How does a small protein hold on to a surface that is part oil and part charge? This site, on an HTH LytTR-type domain-containing protein from Bacteroidota, mixes aromatic and aliphatic side chains with acids, lysines and loops of exposed backbone. A partner has to cover the nonpolar parts without stranding polar groups away from water. The structures and effects described here are all predictions, and none rests on a binding measurement.

Target sequence: MVSTKKKNQPASTGPNSKIVVKTKRHTHIFKSDDIVRCESDRNYTMIYFSDGKKMLSSKTLKYFDDHLTKSGFLRIHQSHLINPDFMTRFENGKNTGSVTLSDSTSVPVSFRKKTSIREFFELFEMKYTNYE

Starting 90-residue minibinder: MLEEIRRLRRSDLSSAEKKAAIRRIAAAFFERRYGELAARSEAARERVRFFRGLGIWMLRRALSFAVRRGWSAEEFQKNVRIPDRLPGDD

Predicted structure:
């Protein structure tokens, strides 16, 4: 095995909050804690960061879904992957559900996920805290 | 889990460090509780993956609130019930 293989990897083997983001010209490494959400843009993925910046990646949303699951990201819609650390409110509308993030962005929730999330919240009894 | 929260409440850790510790505690809890469900099928694995993340989010908020408020273990158990099954399970 190559003696420098650990130097070439961006992250340790512990709880890993880093993710590799490839663009047309560069390869970037970010902390998952800094990512608010990822949104499908055809075969590309738009990544939204907590500092307000965004970046278009050449990887599909599935790539980020697969790699960010360990960090607790939630695939709430076919086109949306969110970091629950930034989730402030879940809204169960008449026909659709949505999630509001800390930057006031509203992200749709797929119909199947909406029902399941509501049922999960009903199982999860909390009398004083509703995720203020 | 509650013993860990009591210890964390008394600690001199920063707000950021306490938040990270709470996240770790919640993740460990759901990994244990839902691990067996995830082994049943690929569909069960995907369902567990989603609700573990959502459950971690809910539990982190409840724990953070309890730490800020100085709740006893009894107060926490009285006010928070954590699911032992998933939507769609019997």
């Amino acid at each position: 095995m190559v003696s420098t293989k650990k130097k070439n990897q961006p992250a340790s083997t512990g709880p890993n909050s880093k993710i590799v983001v490839k663009t047309k010209r560069h390869t970037h490494i970010f902390k998952s804690d800094d990512i608010v959400r990822c949104e499908s843009d055809r075969n590309y993925t738009m990544i939204y960061f907590s500092d307000g910046k965004k970046m278009l990646s050449s990887k599909t949303l599935k790539y980020f879904d697969d790699h960010l699951t360990k960090s607790g990201f939630l695939r709430i819609h076919q086109s949306h992957l969110i970091n629950p650390d930034f989730m402030t409110r879940f809204e169960n509308g008449k026909n659709t559900g949505s999630v509001t993030l800390s930057d006031s962005t509203s992200v749709p929730v797929s119909f199947r996920k909406k029902t399941s999330i509501r049922e999960f919240f009903e199982l999860f009894e909390m009398k004083y805290t509703n995720y203020e | 889990m509650l013993e860990e929260i009591r210890r964390l409440r008394r600690s001199d850790l920063s707000s950021a460090e306490k938040k990270a510790a709470i996240r770790r505690i919640a993740a460990a809890f759901f990994e244990r509780r839902y691990g067996e469900l995830a082994a049943r099928s690929e569909a069960a694995r995907e369902r567990v993956r989603f609700f573990r993340g959502l459950g971690i989010w809910m539990l982190r908020r409840a724990l953070s609130f309890a730490v800020r408020r100085g709740w006893s273990a009894e107060e926490f158990q009285k006010n928070v019930r954590i699911p032992d099954r998933l939507p769609g399970d019997d």

At the outset, the binder's third helix lies against the target's Ile117, Phe120, Phe121 and Phe124. A later stretch of the binder follows the target's Leu123 to Lys127, and binder arginines pair with the target's Asp33, Asp85 and Glu125. Each candidate is made from the best design so far, called the parent, and compared with it.

## Candidate 1: R60K

Once R60K is made, the predicted interaction with the target stays about as it is in the parent. Arg60, on the binder's third helix, forms a salt bridge with the target's Asp85, and lysine does likewise. Either long, positive side chain appears to serve. The parent stands.

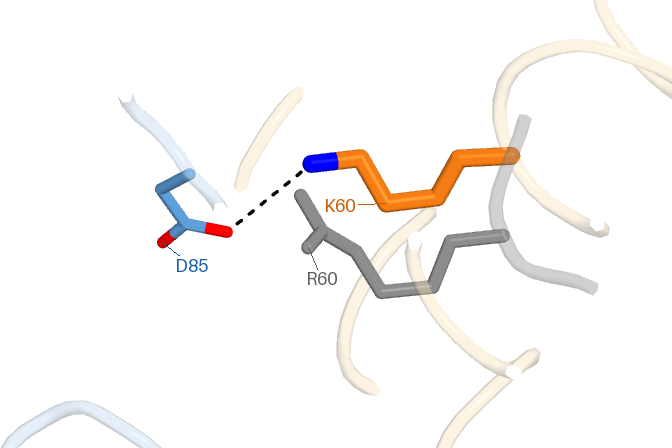
R60K beside the target's Asp85, with the old side chain gray, the new one orange and target residues blue. These views use one predicted model apiece and draw its polar contacts as dashes; the description keeps to bonds found in a majority of the models.

## Candidate 2: R49K

Relative to the parent, R49K is predicted to bind about the same. This third-helix arginine rests against the target's Thr69, as does its replacement. Both have a flexible hydrocarbon stem, which may be all that this contact requires. The substitution is not carried forward.

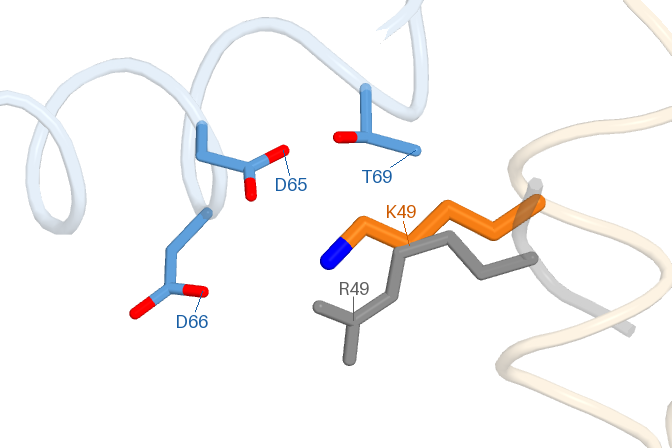
R49K with the target's Asp65, Asp66 and Thr69.

## Candidate 3: F65T

So, F65T versus the parent: their expected binding is much alike. Phe65, on the third helix, lies against the target's Tyr128, which the smaller threonine hardly reaches. Giving up an aromatic contact so cheaply suggests that it bears little load. The parent remains.

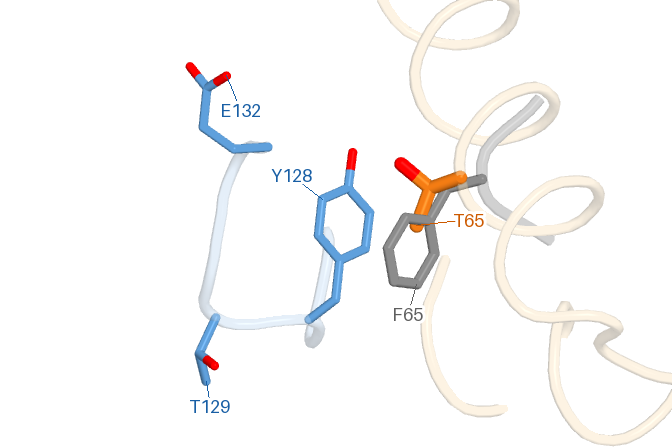
F65T near the target's Tyr128, Thr129 and Glu132.

## Candidate 4: R23K

Computed against the parent, R23K comes out flat for binding. Arg23, on the binder's second helix, bridges the target's Asp33 and Asp85. Lysine, with an amine in place of the broad guanidinium group, pairs only with Asp85, and that seems sufficient here. Arg23 stays.

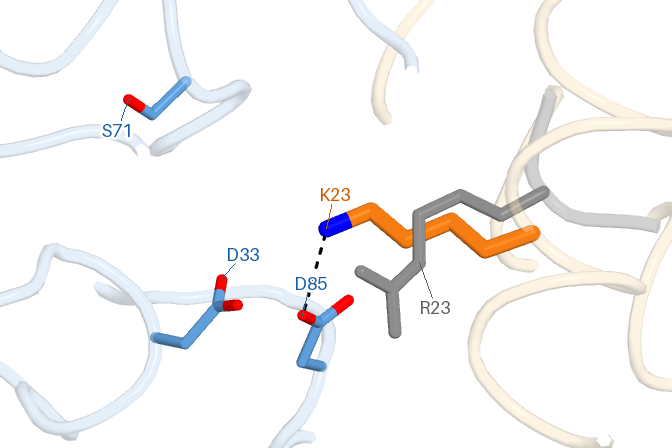
R23K with the target's Asp33, Ser71 and Asp85.

## Candidate 5: N79E

N79E leaves predicted binding essentially where it is. Asn79, on the binder's fourth helix, shares a backbone-to-backbone hydrogen bond with the target's Lys127. With glutamate, that bond disappears and only a glancing contact with the target's Met126 is seen. The bond may be dispensable, or offset by new packing from the binder's Leu54 and Leu86. The parent is unchanged.

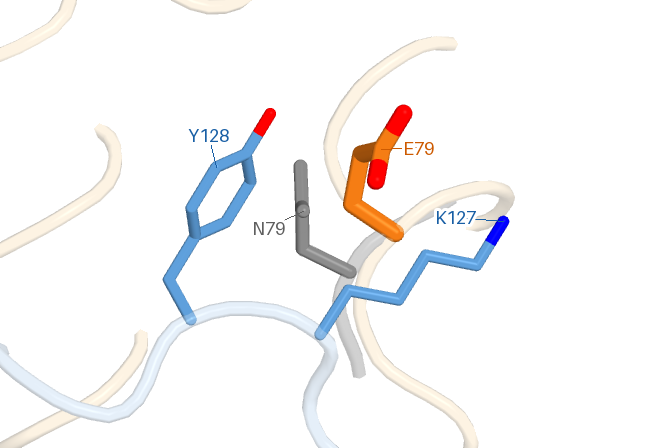
N79E beside the target's Lys127 and Tyr128.

## Candidate 6: W57R and P83V

With W57R and P83V together, the result is predicted to be a far looser binder than the parent. Trp57, on the third helix, covers the target's Pro84 and Met87 and hydrogen-bonds to the Met87 backbone. The binder's loop residue Pro83 sits on the target's Phe120, Leu123 and Phe124.

The candidate has no reliable placement, so its new contacts are unknown. Trading a large ring for a charge could be costly, as could losing proline's rigidity, but the effects cannot be separated. Both substitutions are dropped.

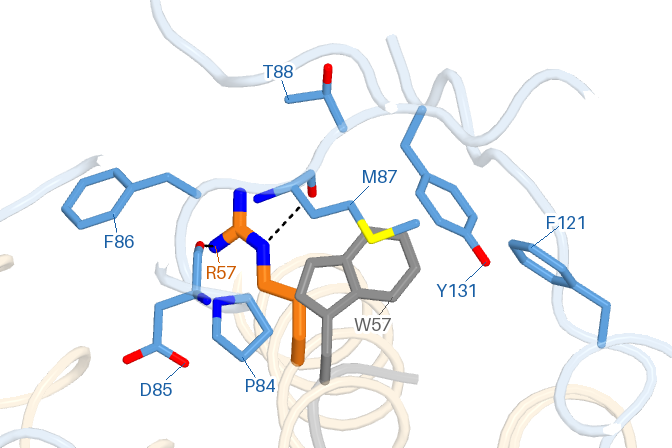
W57R amid the target's Pro84, Asp85, Met87 and Phe121.

## Candidate 7: A27W and R60K

Once A27W and R60K are made, the predicted interaction is strengthened. Ala27, on the second helix, has no lasting contact with the target. Tryptophan reaches the target's Gly14, Pro15, Ser71 and Gly72 and hydrogen-bonds to the backbone of Thr13. Lys60 keeps the salt bridge to the target's Asp85.

Because R60K alone is neutral, the gain most likely comes from Trp27. Glycines leave backbone exposed and proline offers a nonpolar ring, a plausible seat for a broad, flat indole. This candidate becomes the parent, carrying both substitutions.

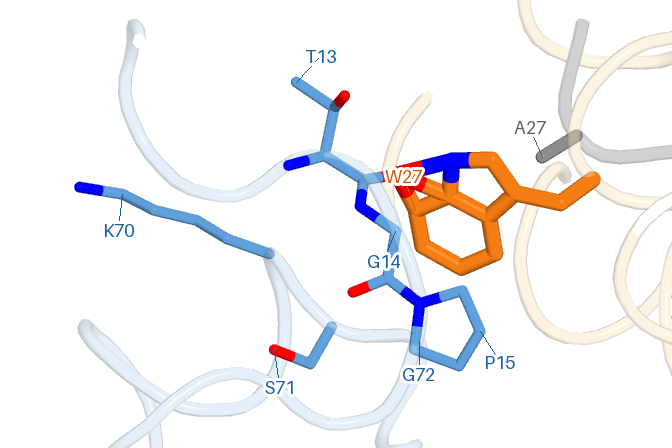
A27W with the target's Thr13, Gly14, Pro15, Ser71 and Gly72.

## Candidate 8: E31K and G55S

Relative to the new parent, E31K with G55S is expected to bind about equally well. Glu31, on the second helix, only brushes the target's Thr13, and lysine finds no stable partner. On the third helix, Gly55 grazes the target's Phe120 and Phe124, while serine settles against Phe120. Nearby contacts are both gained and lost, with no evident net benefit. Neither substitution is kept.

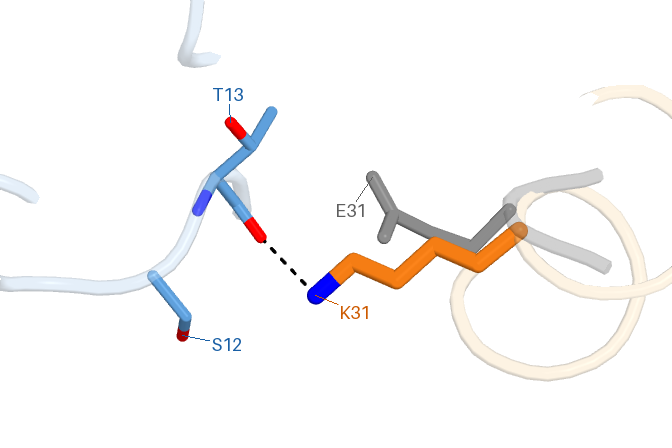
E31K near the target's Ser12 and Thr13.

## Candidate 9: F30E and I82Y

So, F30E plus I82Y versus the parent: the candidate is predicted to bind more weakly. Phe30, on the second helix, lightly touches the target's Phe124, and glutamate loses that contact. In the binder's loop, Tyr82 meets Phe124 just as Ile82 does.

An acid may disturb the nonpolar surroundings of that ring, or tyrosine may be too bulky. The contacts do not settle which, and the parent stays.

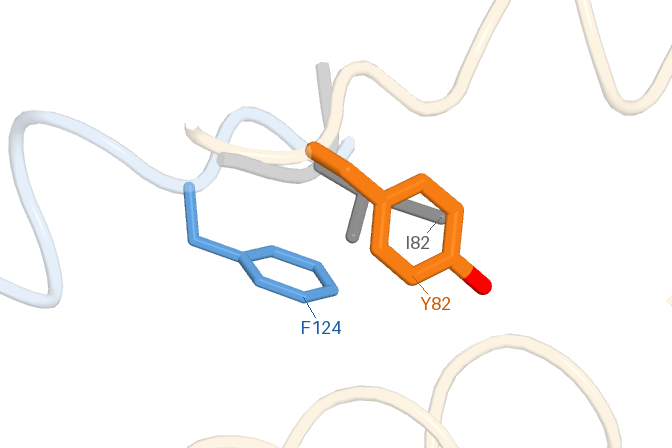
I82Y beside the target's Phe124.

## Candidate 10: F51A and L86W

Computed against the parent, F51A with L86W is strongly negative for binding. Phe51, on the third helix, spans the target's Ser116 and Phe120, whereas alanine reaches only Phe120. The binder's loop residue Leu86 skims the target's Phe120 and Leu123; tryptophan presses on Phe120, and the binder's Pro87 loses its contact there.

Removing a ring on the helix and adding one on the loop is evidently no even exchange, though either could be responsible. Both substitutions are discarded.

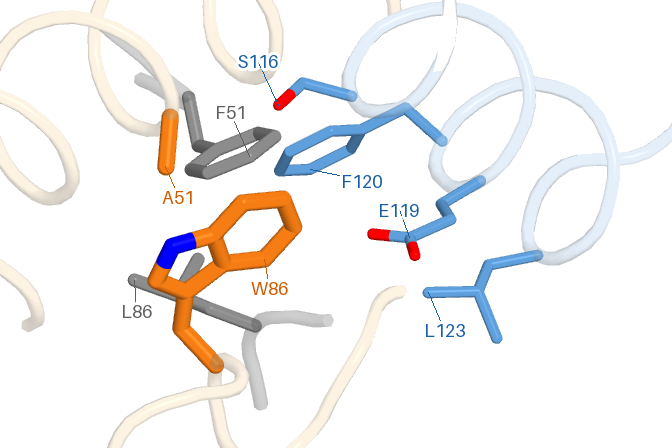
F51A and L86W with the target's Ser116, Glu119, Phe120 and Leu123.

## Candidate 11: L59D

L59D pushes predicted binding sharply downward. Leu59, on the third helix, scarcely touches the target's Phe124, and with aspartate no dependable complex emerges. So faint a contact does not explain the loss. Perhaps leucine supports the binder's own fold, or the charge is poorly tolerated near the target's aromatic rings. Leu59 is retained.

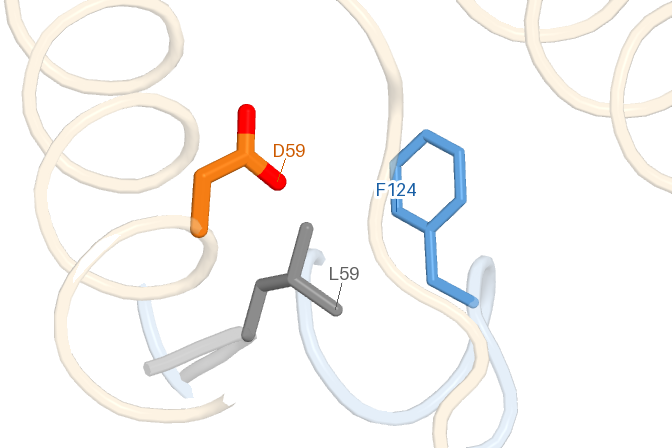
L59D near the target's Phe124.

## Candidate 12: W27R and V80I

W27R and V80I together yield a binder expected to hold more loosely than the parent. Arg27 gives up tryptophan's contacts around the target's Pro15 and Gly72 and forms salt bridges with Asp33 and Asp85 instead. In the binder's loop, Ile80 rests on the target's Met126, as valine does.

The binder's Arg23 already serves both acids, so another arginine may add too little to repay the lost packing. A contribution from V80I cannot be excluded. The parent stands.

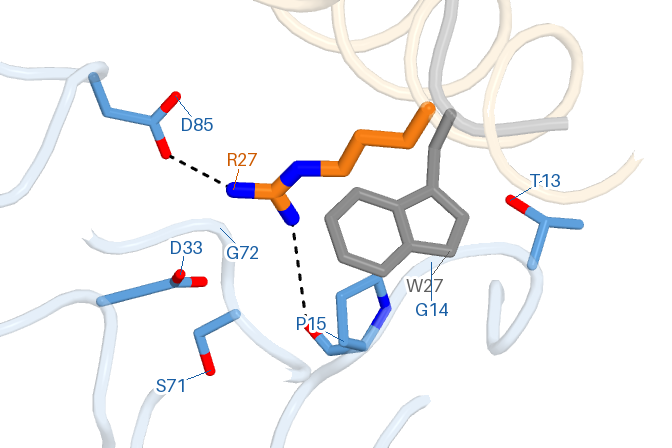
W27R with the target's Gly14, Pro15, Asp33, Ser71, Gly72 and Asp85.

## Candidate 13: M58Y

Once M58Y is made, the modelled interaction is strengthened. Met58, on the third helix, touches the target's Phe121, Phe124 and Met126. Tyrosine instead lies against Phe120, Phe124 and Glu125 and hydrogen-bonds to the Glu125 backbone. The binder's Tyr34 and Leu86 also close in on the target's Phe124.

Tyrosine plausibly suits this border because its ring can meet phenylalanines while its hydroxyl finds a polar partner. Some contacts lapse, including Trp27's hydrogen bond to the target's Thr13, yet the balance is favorable. This candidate is the new parent.

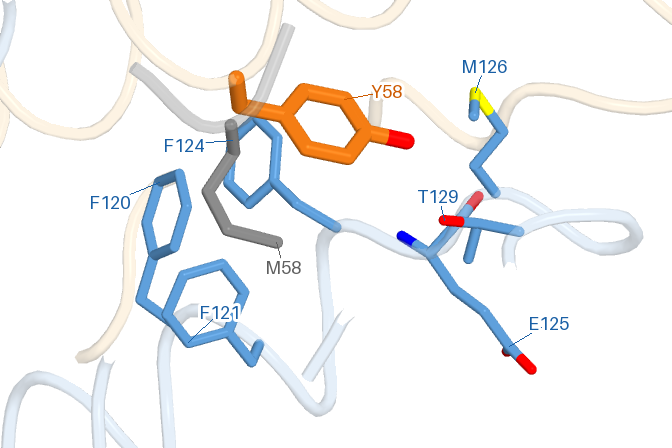
M58Y among the target's Phe120, Phe121, Phe124, Glu125 and Met126.

## Candidate 14: R23M and A62H

Relative to this parent, R23M with A62H is predicted to bind far worse. Arg23 touches the target's Pro15 and pairs with Asp33 and Asp85, while Ala62, on the third helix, just grazes the target's Met126. The candidate cannot be placed with confidence.

Methionine cannot form the salt bridge that lysine preserves at position 23, but histidine might also crowd position 62. Neither is tested alone, and neither is kept.

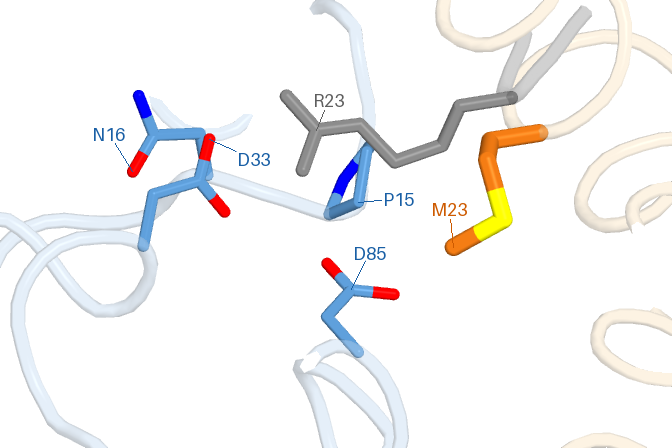
R23M, with the candidate laid onto the parent's pose, near the target's Pro15, Asn16, Asp33 and Asp85.

## Candidate 15: W27N

So, W27N versus the parent: the candidate's predicted binding is much weaker. Trp27 covers the target's Gly14, Pro15, Ser71 and Gly72, whereas asparagine merely brushes Lys70. The binder's Arg23 also moves from the target's Pro15 to Ser71, suggesting a shift in this region. This lone substitution ties the loss to position 27, where a small amide presumably cannot replace the indole's surface. Trp27 stays.

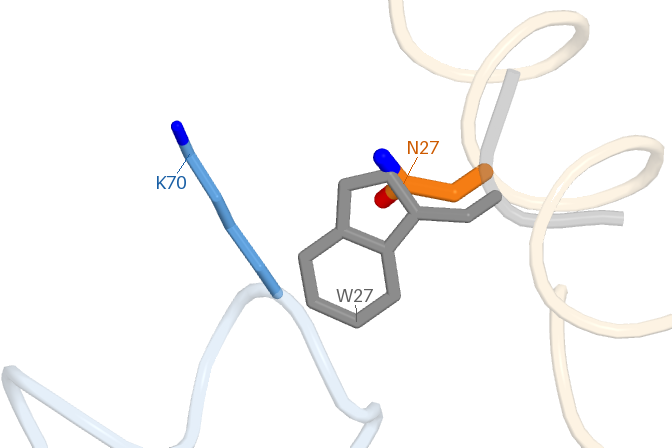
W27N near the target's Lys70, with the parent laid onto the new pose.

## Candidate 16: Y34H and F51Y

Computed against the parent, Y34H with F51Y is markedly negative for binding. Tyr34, on the second helix, leans on the target's Phe124, and histidine fails to keep that contact. Tyr51 touches the target's Ser116 and Phe120, just as Phe51 does.

The lost packing is the visible change, but the added hydroxyl at position 51 could carry a cost that the contacts do not show. The parent is retained.

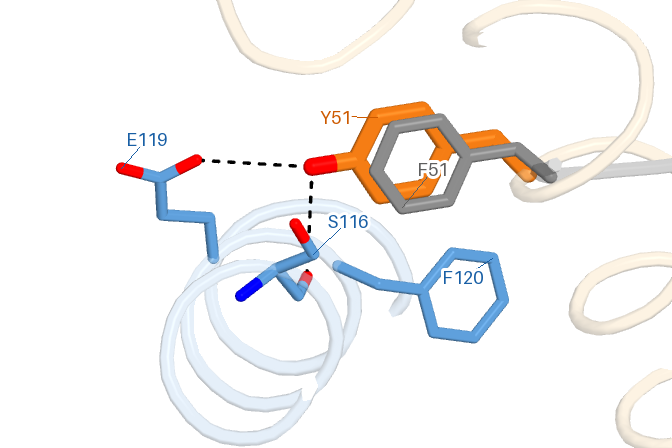
F51Y beside the target's Ser116, Glu119 and Phe120.

## Candidate 17: W27Y and K78A

W27Y and K78A together drive predicted binding steeply downward. Tyr27 lies against the target's Lys70, abandoning the patch that tryptophan covers. Lys78, on the fourth helix, has only a faint contact with the target's Lys127, and alanine has no steady one.

The resemblance to W27N suggests that tyrosine cannot stand in for the larger indole, although K78A may share responsibility. Neither substitution is adopted.

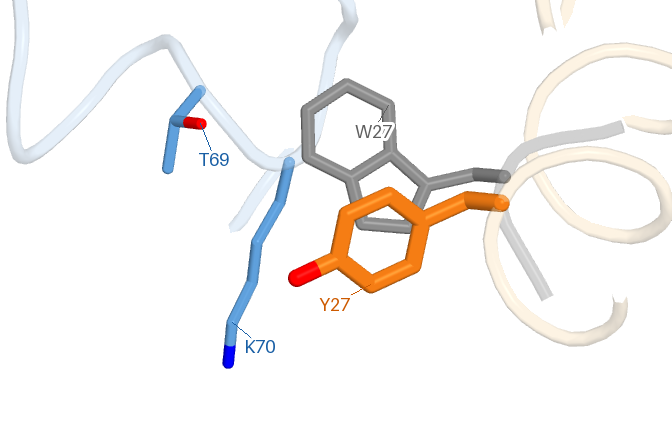
W27Y near the target's Thr69 and Lys70, with the parent laid onto the new pose.

## What the target asks of a binder

The best design is candidate 13, which carries A27W, M58Y and R60K. It has a confidently modelled interface and is predicted to bind far better than the starting design.

Final sequence: MLEEIRRLRRSDLSSAEKKAAIRRIAWAFFERRYGELAARSEAARERVRFFRGLGIWYLKRALSFAVRRGWSAEEFQKNVRIPDRLPGDD

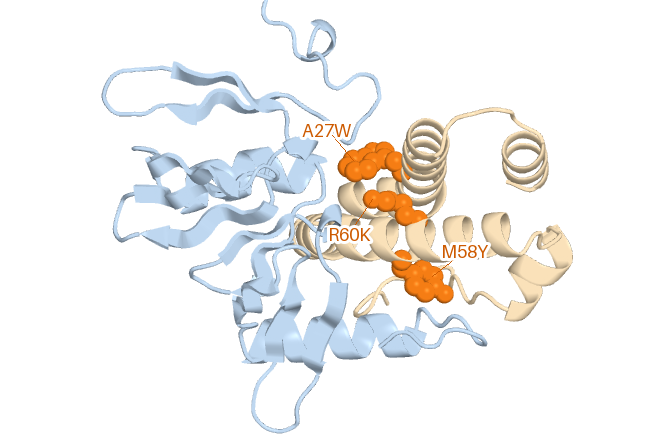
The final complex, target pale blue and binder pale orange, with the A27W, M58Y and R60K side chains as orange spheres.

The predictions favor tryptophan at binder position 27, against the target's Gly14, Pro15, Ser71 and Gly72. At position 58 they favor tyrosine, which combines packing on the target's Phe120 and Phe124 with a hydrogen bond to the Glu125 backbone.

The binder's Phe50, Phe51, Leu54, Trp57, Pro83 and Pro87 supply much of the remaining nonpolar surface, and Tyr34 adds to it, although none is tested alone. Facing the target's Asp85, binder positions 23 and 60 each accept arginine or lysine. Positions 49, 65 and 79 tolerate the substitutions tried.

The clearest things to avoid are asparagine at position 27 and aspartate at position 59. Paired substitutions also caution, less conclusively, against arginine or tyrosine at 27, removing the charge at 23, and disturbing the rings at 30, 34, 51 and 57. Overall, the predictions favor a well-fitted nonpolar core, with broad rings reaching the target's loops and positive side chains meeting its acids.